Single replacements in a minibinder against FlgB

The target is the flagellar basal body rod protein FlgB from Gammaproteobacteria.

Target sequence: MIEDIGGITSKLVSLALDVASQRQQVIANNIANAQTANFAPQRVRFETLLDDVLTHSVQPNDEEPMAERLGRIRERLQAGELIEASGDNEVKLDLEMARLAENVLRYRALLEGMSKRGSVIKLAITEGK

Starting binder sequence: MRRLRRLADRLRERAERGNPLAAVGWQLVGGAADDLDDLEPPDPEDVRRAERIAERFLAEVEA

This is the structural model for those sequences.
């Protein structure tokens, strides 16, 4: 509980910002290729790794902080390792446009939430430099 | 998929009221729910993973 605010919340915020950025880029690329005949739409897939970090018992003698595990997820995301074919065989432009708009709304909610309660989060991020 | 969407909506409601942890959860889970909702059908294991993630965020947000 208290540890979650001091370190894990900051890392989760950073991950959420990275995911929002990567989703924006992937969705924009899908939209740009809506007329490309052989283009398969893509998505960001992080559920397996995040589920493992949040629910799994760590190995018995693995005392690595959760923040470092989240950092590795961010590194894989930034390296493009979590971007893969969505499973669709065509770009559905109206759906992609809706997804882009939803991603903006979620991003704004993240920033607004940080601003409203962000004195603790901002201090932690600033002091963590 | 209906359960995952309900969980994501609960995170959205808290995020819209300014809860930063819920905003994080909504970004992560809401995006996954959108992607999975587009498939016919989605992989049930991916749906369950997203639901577990949502439940963990809600447990912290609603505690």
């Amino acid at each position: 509980m208290i540890e979650d605010i001091g370190g894990i919340t900051s890392k989760l915020v950073s991950l959420a910002l990275d995911v929002a950025s990567q989703r924006q880029q992937v969705i924009a690329n899908n939209i740009a290729n809506a007329q490309t005949a052989n283009f398969a739409p893509q998505r960001v897939r992080f559920e397996t790794l995040l589920d493992d970090v949040l629910t799994h018992s760590v190995q018995p003698n693995d005392e690595e902080p959760m923040a470092e595990r989240l950092g590795r997820i961010r590194e894989r995301l930034q390296a493009g390792e979590l971007i893969e074919a969505s499973g669709d065989n065509e770009v559905k432009l109206d759906l992609e446009m809706a997804r882009l708009a939803e991603n903006v709304l979620r991003y704004r909610a993240l920033l607004e939430g940080m601003s409203k309660r962000g004195s603790v989060i901002k201090l932690a991020i600033t002091e963590g430099k | 998929m209906r359960r995952l969407r309900r969980l994501a909506d609960r995170l959205r409601e808290r995020a819209e009221r300014g809860n930063p942890l819920a905003a994080v959860g909504w970004q992560l889970v809401g995006g996954a729910a959108d992607d999975l909702d587009d498939l016919e059908p989605p992989d049930p294991e991916d749906v369950r993973r997203a639901e577990r993630i949502a439940e963990r965020f809600l447990a912290e947000v609603e505690a």

All structures and binding outcomes described here are computational predictions, and none has been measured.

1. The first variant replaces G with L at position 18, in a binder loop that grazes target G113, K116 and R117. For target binding, the replacement is predicted to be highly detrimental. No reliable pose emerges, perhaps because the loop needs the small size or backbone freedom of glycine. The starting design remains the parent.

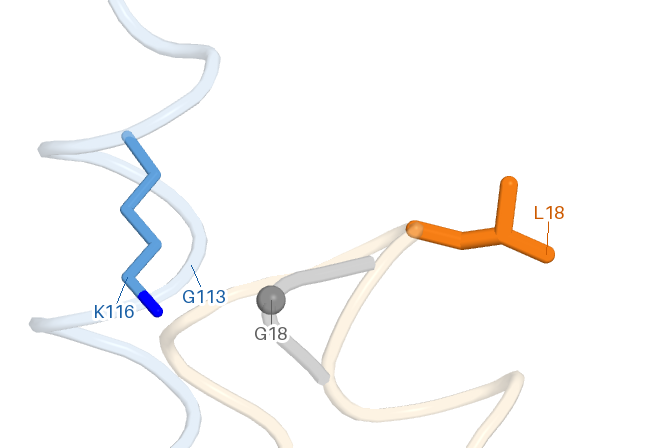
G to L at position 18, overlaid on the parent's pose near target G113 and K116, with the old side chain gray, the new one orange and target residues blue. Only one of the repeated predictions is pictured each time, with dashes for its possible hydrogen bonds; the discussion ignores those that don't recur across predictions.

2. R to E at position 56 reverses a charge in binder helix 3, where the arginine rests against target L54. The modelled complex is much less tight than the parent's, and the variant is dropped. Its placement is uncertain, but glutamate may be repelled by nearby acidic target residues such as D51.

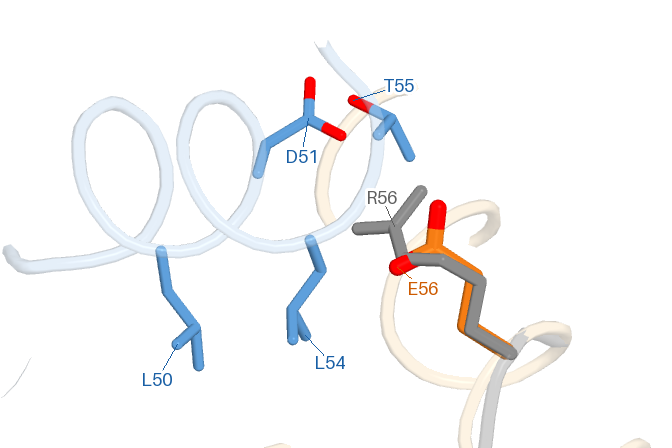
R to E at position 56, overlaid on the parent's pose near target L50, D51, L54 and T55.

3. W to E at position 26 removes a ring in binder helix 2 that lies on target L105, R106 and A109. The predicted effect is that binding gets neither stronger nor weaker. The glutamate forms a salt bridge with target R106, which may offset the lost packing. The parent is retained.

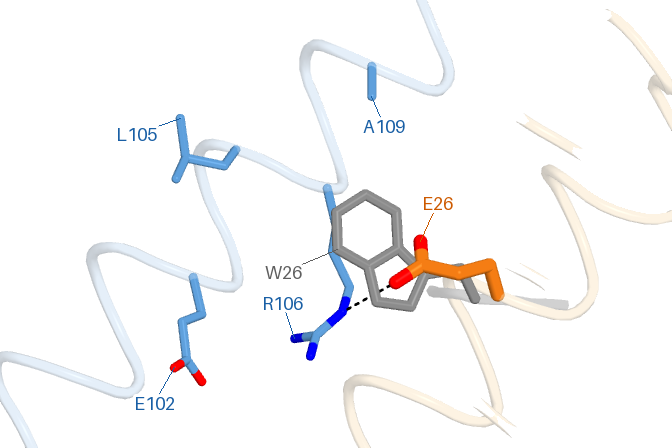
W to E at position 26, with target E102, L105, R106 and A109.

4. P to A at position 20 alters a residue early in helix 2 that contacts target R117. Tighter binding is computed for this variant. The alanine keeps that contact and adds target G113, suggesting that a small side chain lets the helix settle against the flat surface a glycine offers. This variant becomes the parent.

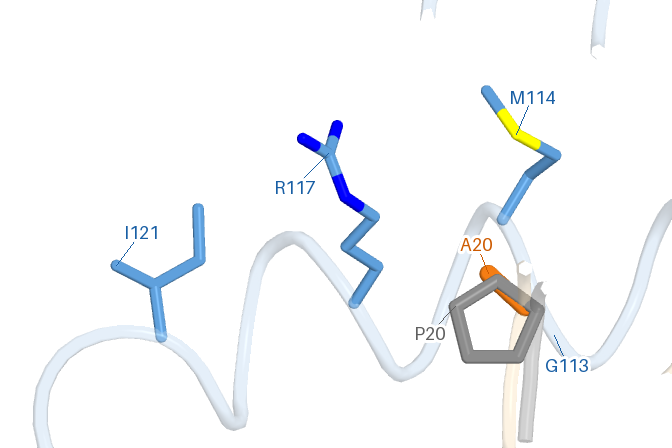
P to A at position 20, with target G113, M114, R117 and I121.

5. A to I at position 50 enlarges a helix 3 residue with no consistent target contact. The variant is expected to be less able to bind and is set aside. The isoleucine only brushes target L50, so the contacts offer little explanation.

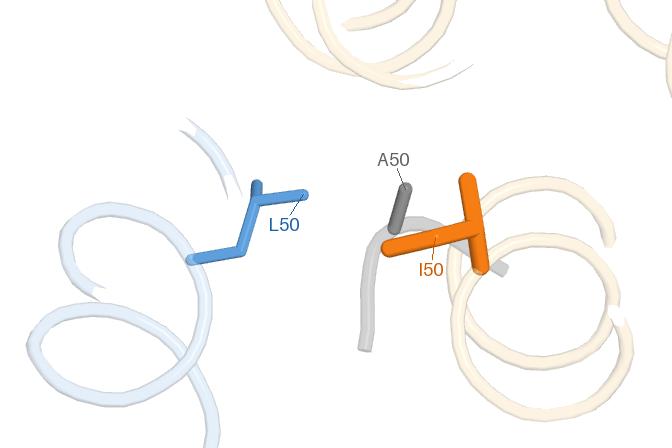
A to I at position 50, with target L50.

6. Q to L at position 27 changes a helix 2 residue lying against target A16 and A20. Predicted affinity is essentially unaltered. Leucine covers both alanines and also reaches target R106, so a nonpolar side chain of similar size seems to serve equally well. The parent keeps its glutamine.

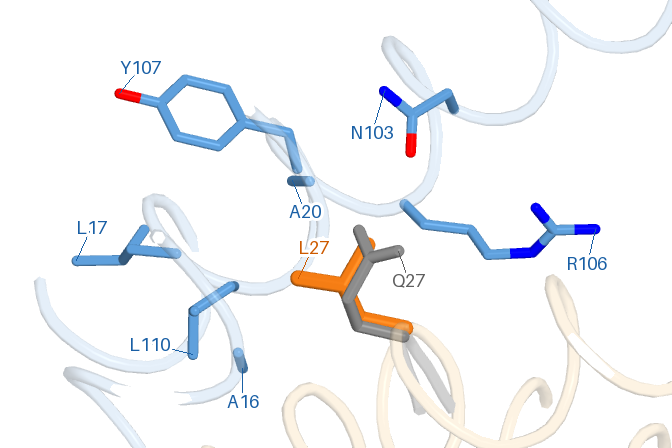
Q to L at position 27, with target residues including A16, A20, N103 and R106.

7. W to A at position 26 truncates the side chain that covers target L105, R106 and A109. In the model, this replacement is severely detrimental to binding, and it is discarded. The variant has no dependable pose. Alanine offers neither the broad surface of tryptophan nor the salt bridge of glutamate, and the position probably needs one or the other.

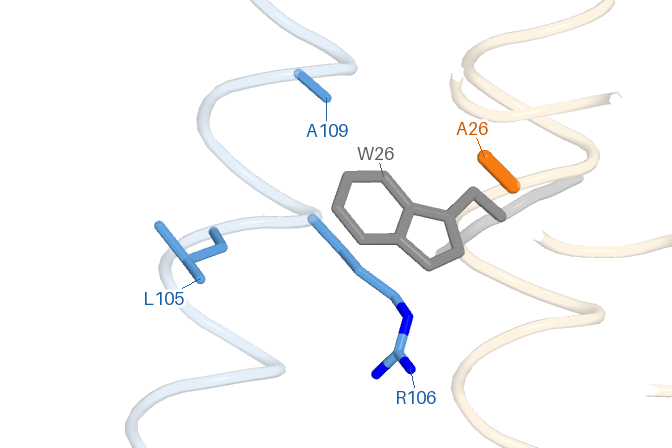
W to A at position 26, with target L105, R106 and A109.

8. R to D at position 5 reverses a charge in helix 1 that makes no steady target contact in the parent. The resulting complex is predicted to be tighter, and the variant becomes the parent. The aspartate makes no steady contact either, although binder Q27 gains a hydrogen bond to target N103 and contact with target L110. Relief of repulsion is a possible reason, since binder R5 lies near target R99 in the starting model.

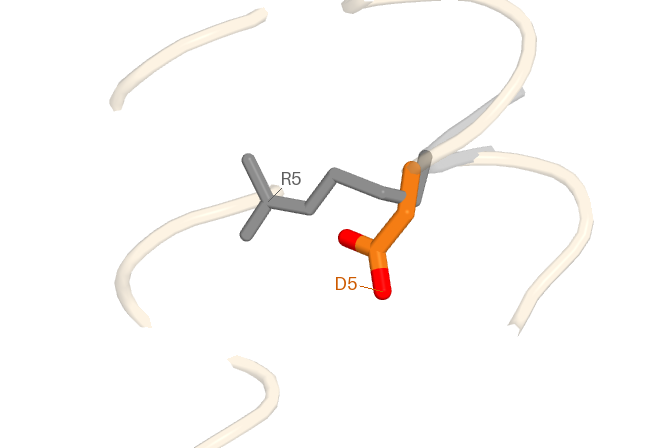
R to D at position 5, with no target residue close enough to be drawn.

9. L to R at position 28 places a charge in helix 2 where leucine meets target L15, F46 and L50. The predicted effect is much weaker binding. The pose shifts, and the arginine leaves target L15 and F46, lying along target E47 and L50 and pairing with target D51. That salt bridge apparently cannot repay the loss of hydrophobic packing, and the parent stands.

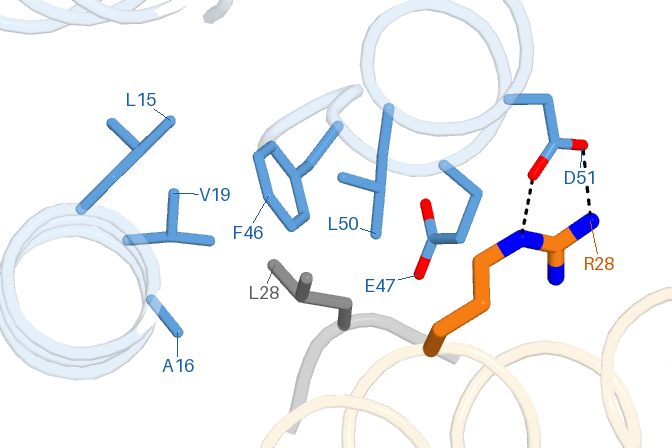
L to R at position 28, with target residues including L15, F46, E47, L50 and D51.

10. A to E at position 23 lengthens a helix 2 residue seated on target A109 and L110. Far weaker binding is computed, and the replacement is not kept. The glutamate only skims target A109, L110 and G113, while binder R17, A20 and V24 each lose contact with part of the target. A larger, charged group probably pries this close-fitting, nonpolar patch apart.

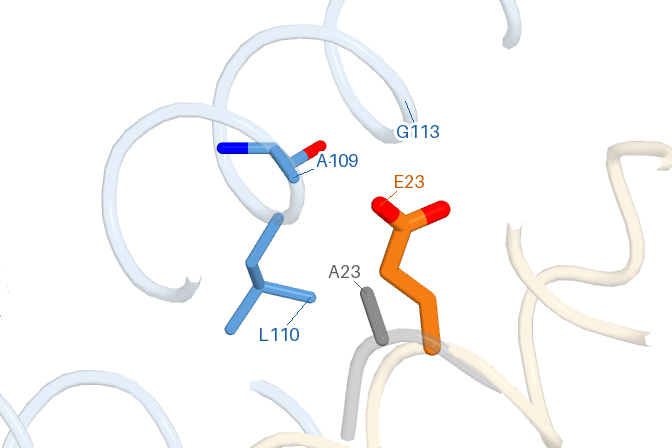
A to E at position 23, with target A109, L110 and G113.

11. L to Q at position 28 puts an uncharged polar group at the contact with target L15, F46 and L50. The variant is predicted to be much less able to bind, so leucine stays. Glutamine still meets target F46 and L50 but loses L15. Together with the arginine result, this suggests that the patch disfavors polar groups, charged or not.

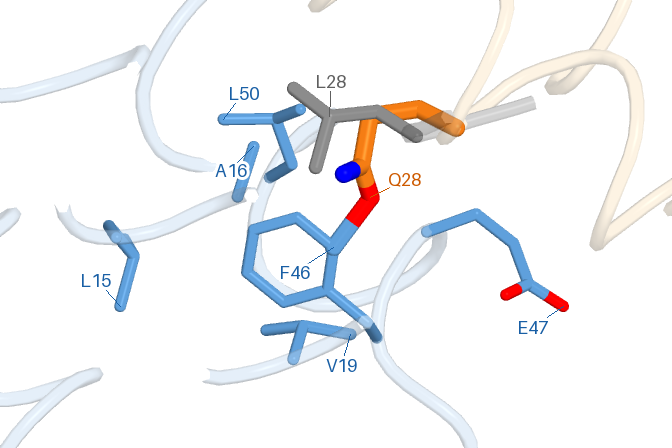
L to Q at position 28, with target residues including L15, F46 and L50.

12. G to Y at position 31 adds a ring where helix 2 passes lightly over target R23 and R106. Predicted affinity is badly compromised, and the variant is dropped. The tyrosine contacts target V19, R23 and R106 and hydrogen bonds to N103, but binder Q27 loses its hold on target V19, A20 and N103. The ring appears to crowd out its neighbor.

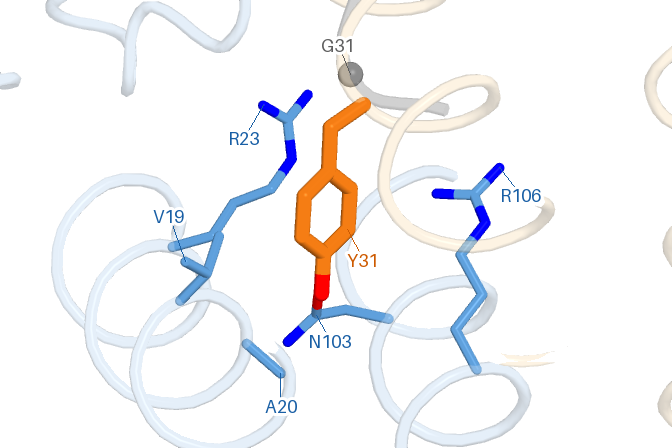
G to Y at position 31, with target V19, A20, R23, N103 and R106.

13. R to F at position 17 changes a helix 1 residue linked to target K116 by a backbone hydrogen bond. The predicted effect on binding is strongly detrimental, and arginine is retained. No trustworthy pose is obtained, and a backbone contact alone does not explain why this side chain matters.

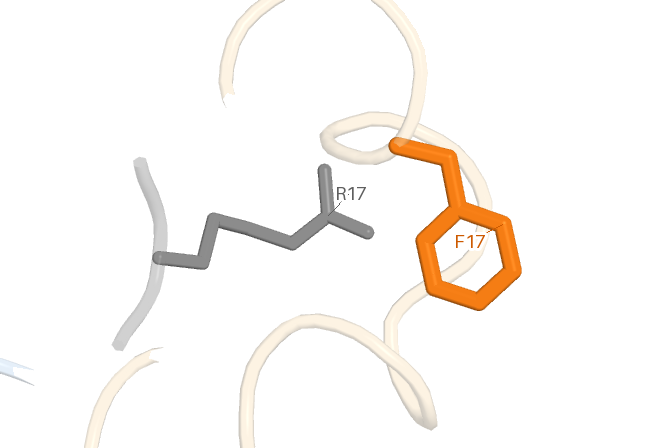
R to F at position 17, overlaid on the parent's pose, with no target residue close enough to be drawn.

14. Q to L at position 27 returns, now in a parent whose glutamine contacts target A16, V19, A20, R106 and L110 and hydrogen bonds to R23 and N103. The modelled complex is about as tight as the parent's. Leucine gives up the hydrogen bonds but keeps target A16, V19, A20 and R106, implying that filling the space matters more than polar bonding. The parent is unchanged.

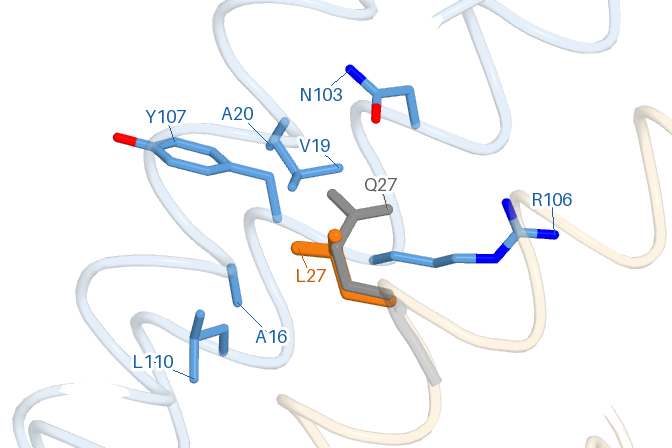
Q to L at position 27, with target residues including A16, V19, A20, N103 and R106.

15. D to R at position 46 reverses a helix 3 charge that forms a salt bridge with target R45. The expected effect is stronger binding. The arginine lies against target R45 and E47 and forms salt bridges with target E47 and E84, while binder D38 gains one with target R43. These pairings seem to outweigh the like charge of target R45, and the variant becomes the parent.

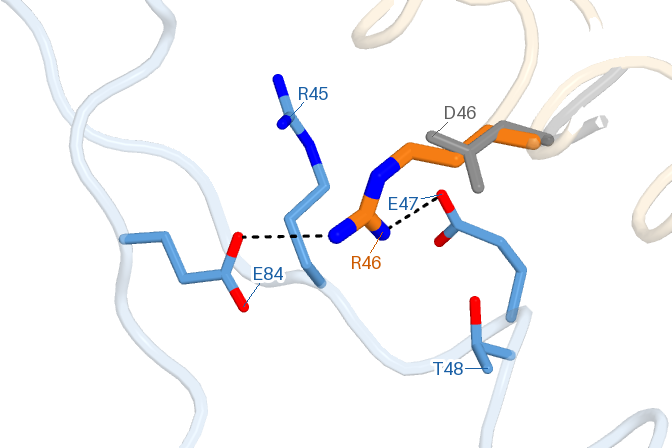
D to R at position 46, with target R45, E47, T48 and E84.

16. R to A at position 46 removes the new side chain and its salt bridges to target E47 and E84. Weaker binding is computed, so arginine stays. Alanine merely touches target E47, supporting the view that the arginine contributes through its charge and reach.

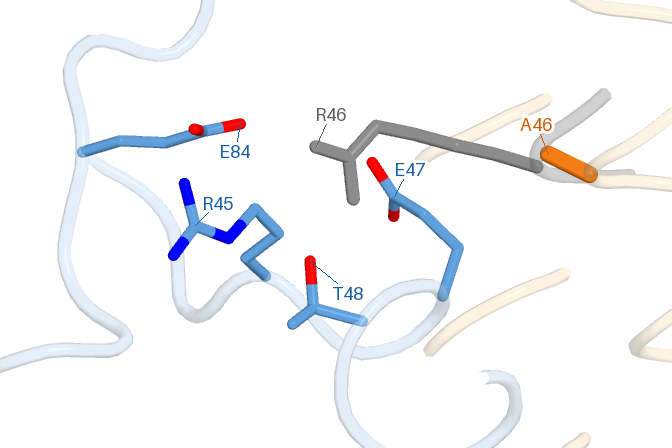
R to A at position 46, with target R45, E47, T48 and E84.

17. R to Q at position 49 neutralizes a helix 3 residue that contacts target T48 and forms salt bridges with target D51 and D52. The variant is expected to be less able to bind and is not carried forward. Glutamine makes only glancing contact with target D51, so this acidic stretch probably prefers a positive partner.

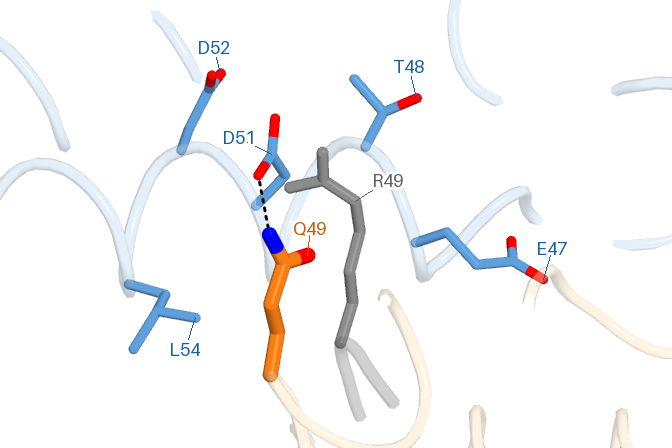
R to Q at position 49, with target residues including T48, D51 and D52.

18. E to S at position 60 shortens a helix 3 residue that has no steady target contact. Predicted affinity is compromised, and glutamate is retained. Serine also lacks a steady contact. Binder R49 loses its salt bridge to target D52, but the contacts give no direct explanation.

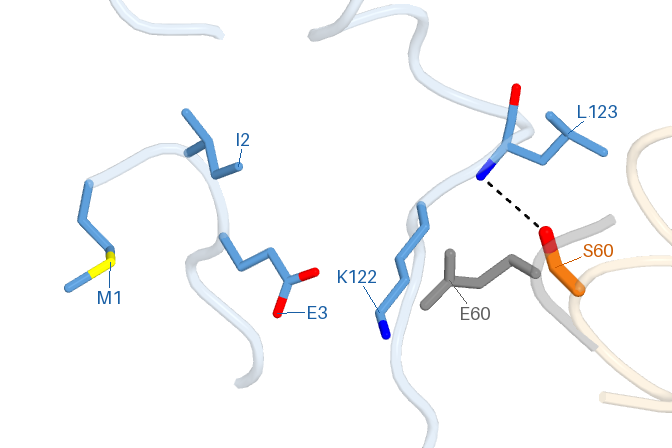
E to S at position 60, with target M1, I2, E3, K122 and L123.

19. I to S at position 53 trims a helix 3 residue lying against target E47, L50, D51 and L54. For target binding, the replacement is predicted to be beneficial, and it is kept. Serine touches only target L50, while binder Q27 regains target V19 and N103, and binder L28 trades target F46 for L49. A small polar residue may suit the acidic neighbors better or let the helices reseat.

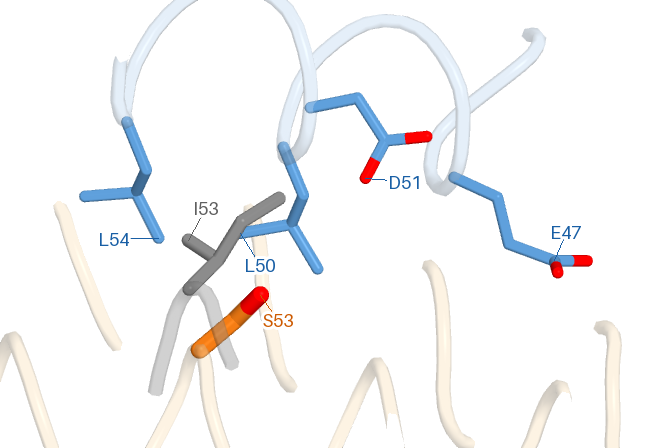
I to S at position 53, with target E47, L50, D51 and L54.

The best design is the variant from paragraph 19, which carries P to A at position 20, R to D at position 5, D to R at position 46 and I to S at position 53. It has a confidently modelled interface and is predicted to bind far better than the starting design.

Final binder sequence: MRRLDRLADRLRERAERGNALAAVGWQLVGGAADDLDDLEPPDPERVRRAERSAERFLAEVEA

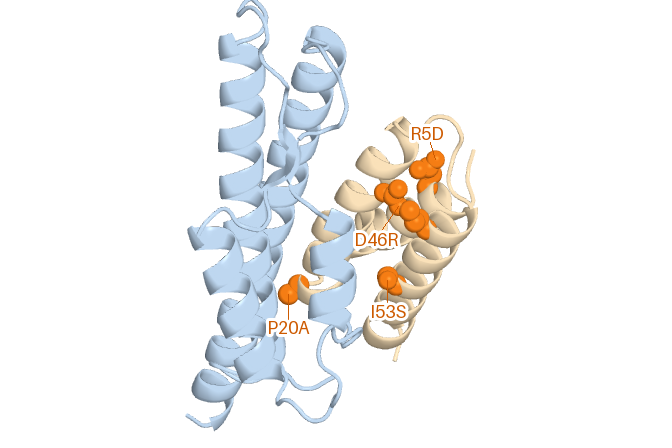
The final complex, with the target pale blue, the binder pale orange and the side chains that differ from the start as orange spheres.

Against FlgB, the predictions favor a binder whose helix 2 fits closely onto the target's helices. Binder positions 20 and 23 do best with alanine, facing target G113 and R117, and A109 and L110, respectively. Position 28 favors a hydrophobic side chain for the patch around target V19 and L50. Position 26 accepts tryptophan or a glutamate that pairs with target R106, and position 27 accepts glutamine or leucine. Binder V24 adds nonpolar contact and binder D34, D35 and D38 pair with target arginines, although none of these is varied.

On helix 3, the models favor arginine at positions 46 and 49, opposite target E47 and D51, and at position 56, beside target L54. They prefer serine to isoleucine at position 53 and, for less clear reasons, favor binder D5, R17, A50 and E60. They disfavor bulk in place of binder G18 or G31, glutamate at position 23 or 56, polar groups at position 28 and alanine at position 26. A new contact is predicted to be no bargain when it displaces packing that is already in place.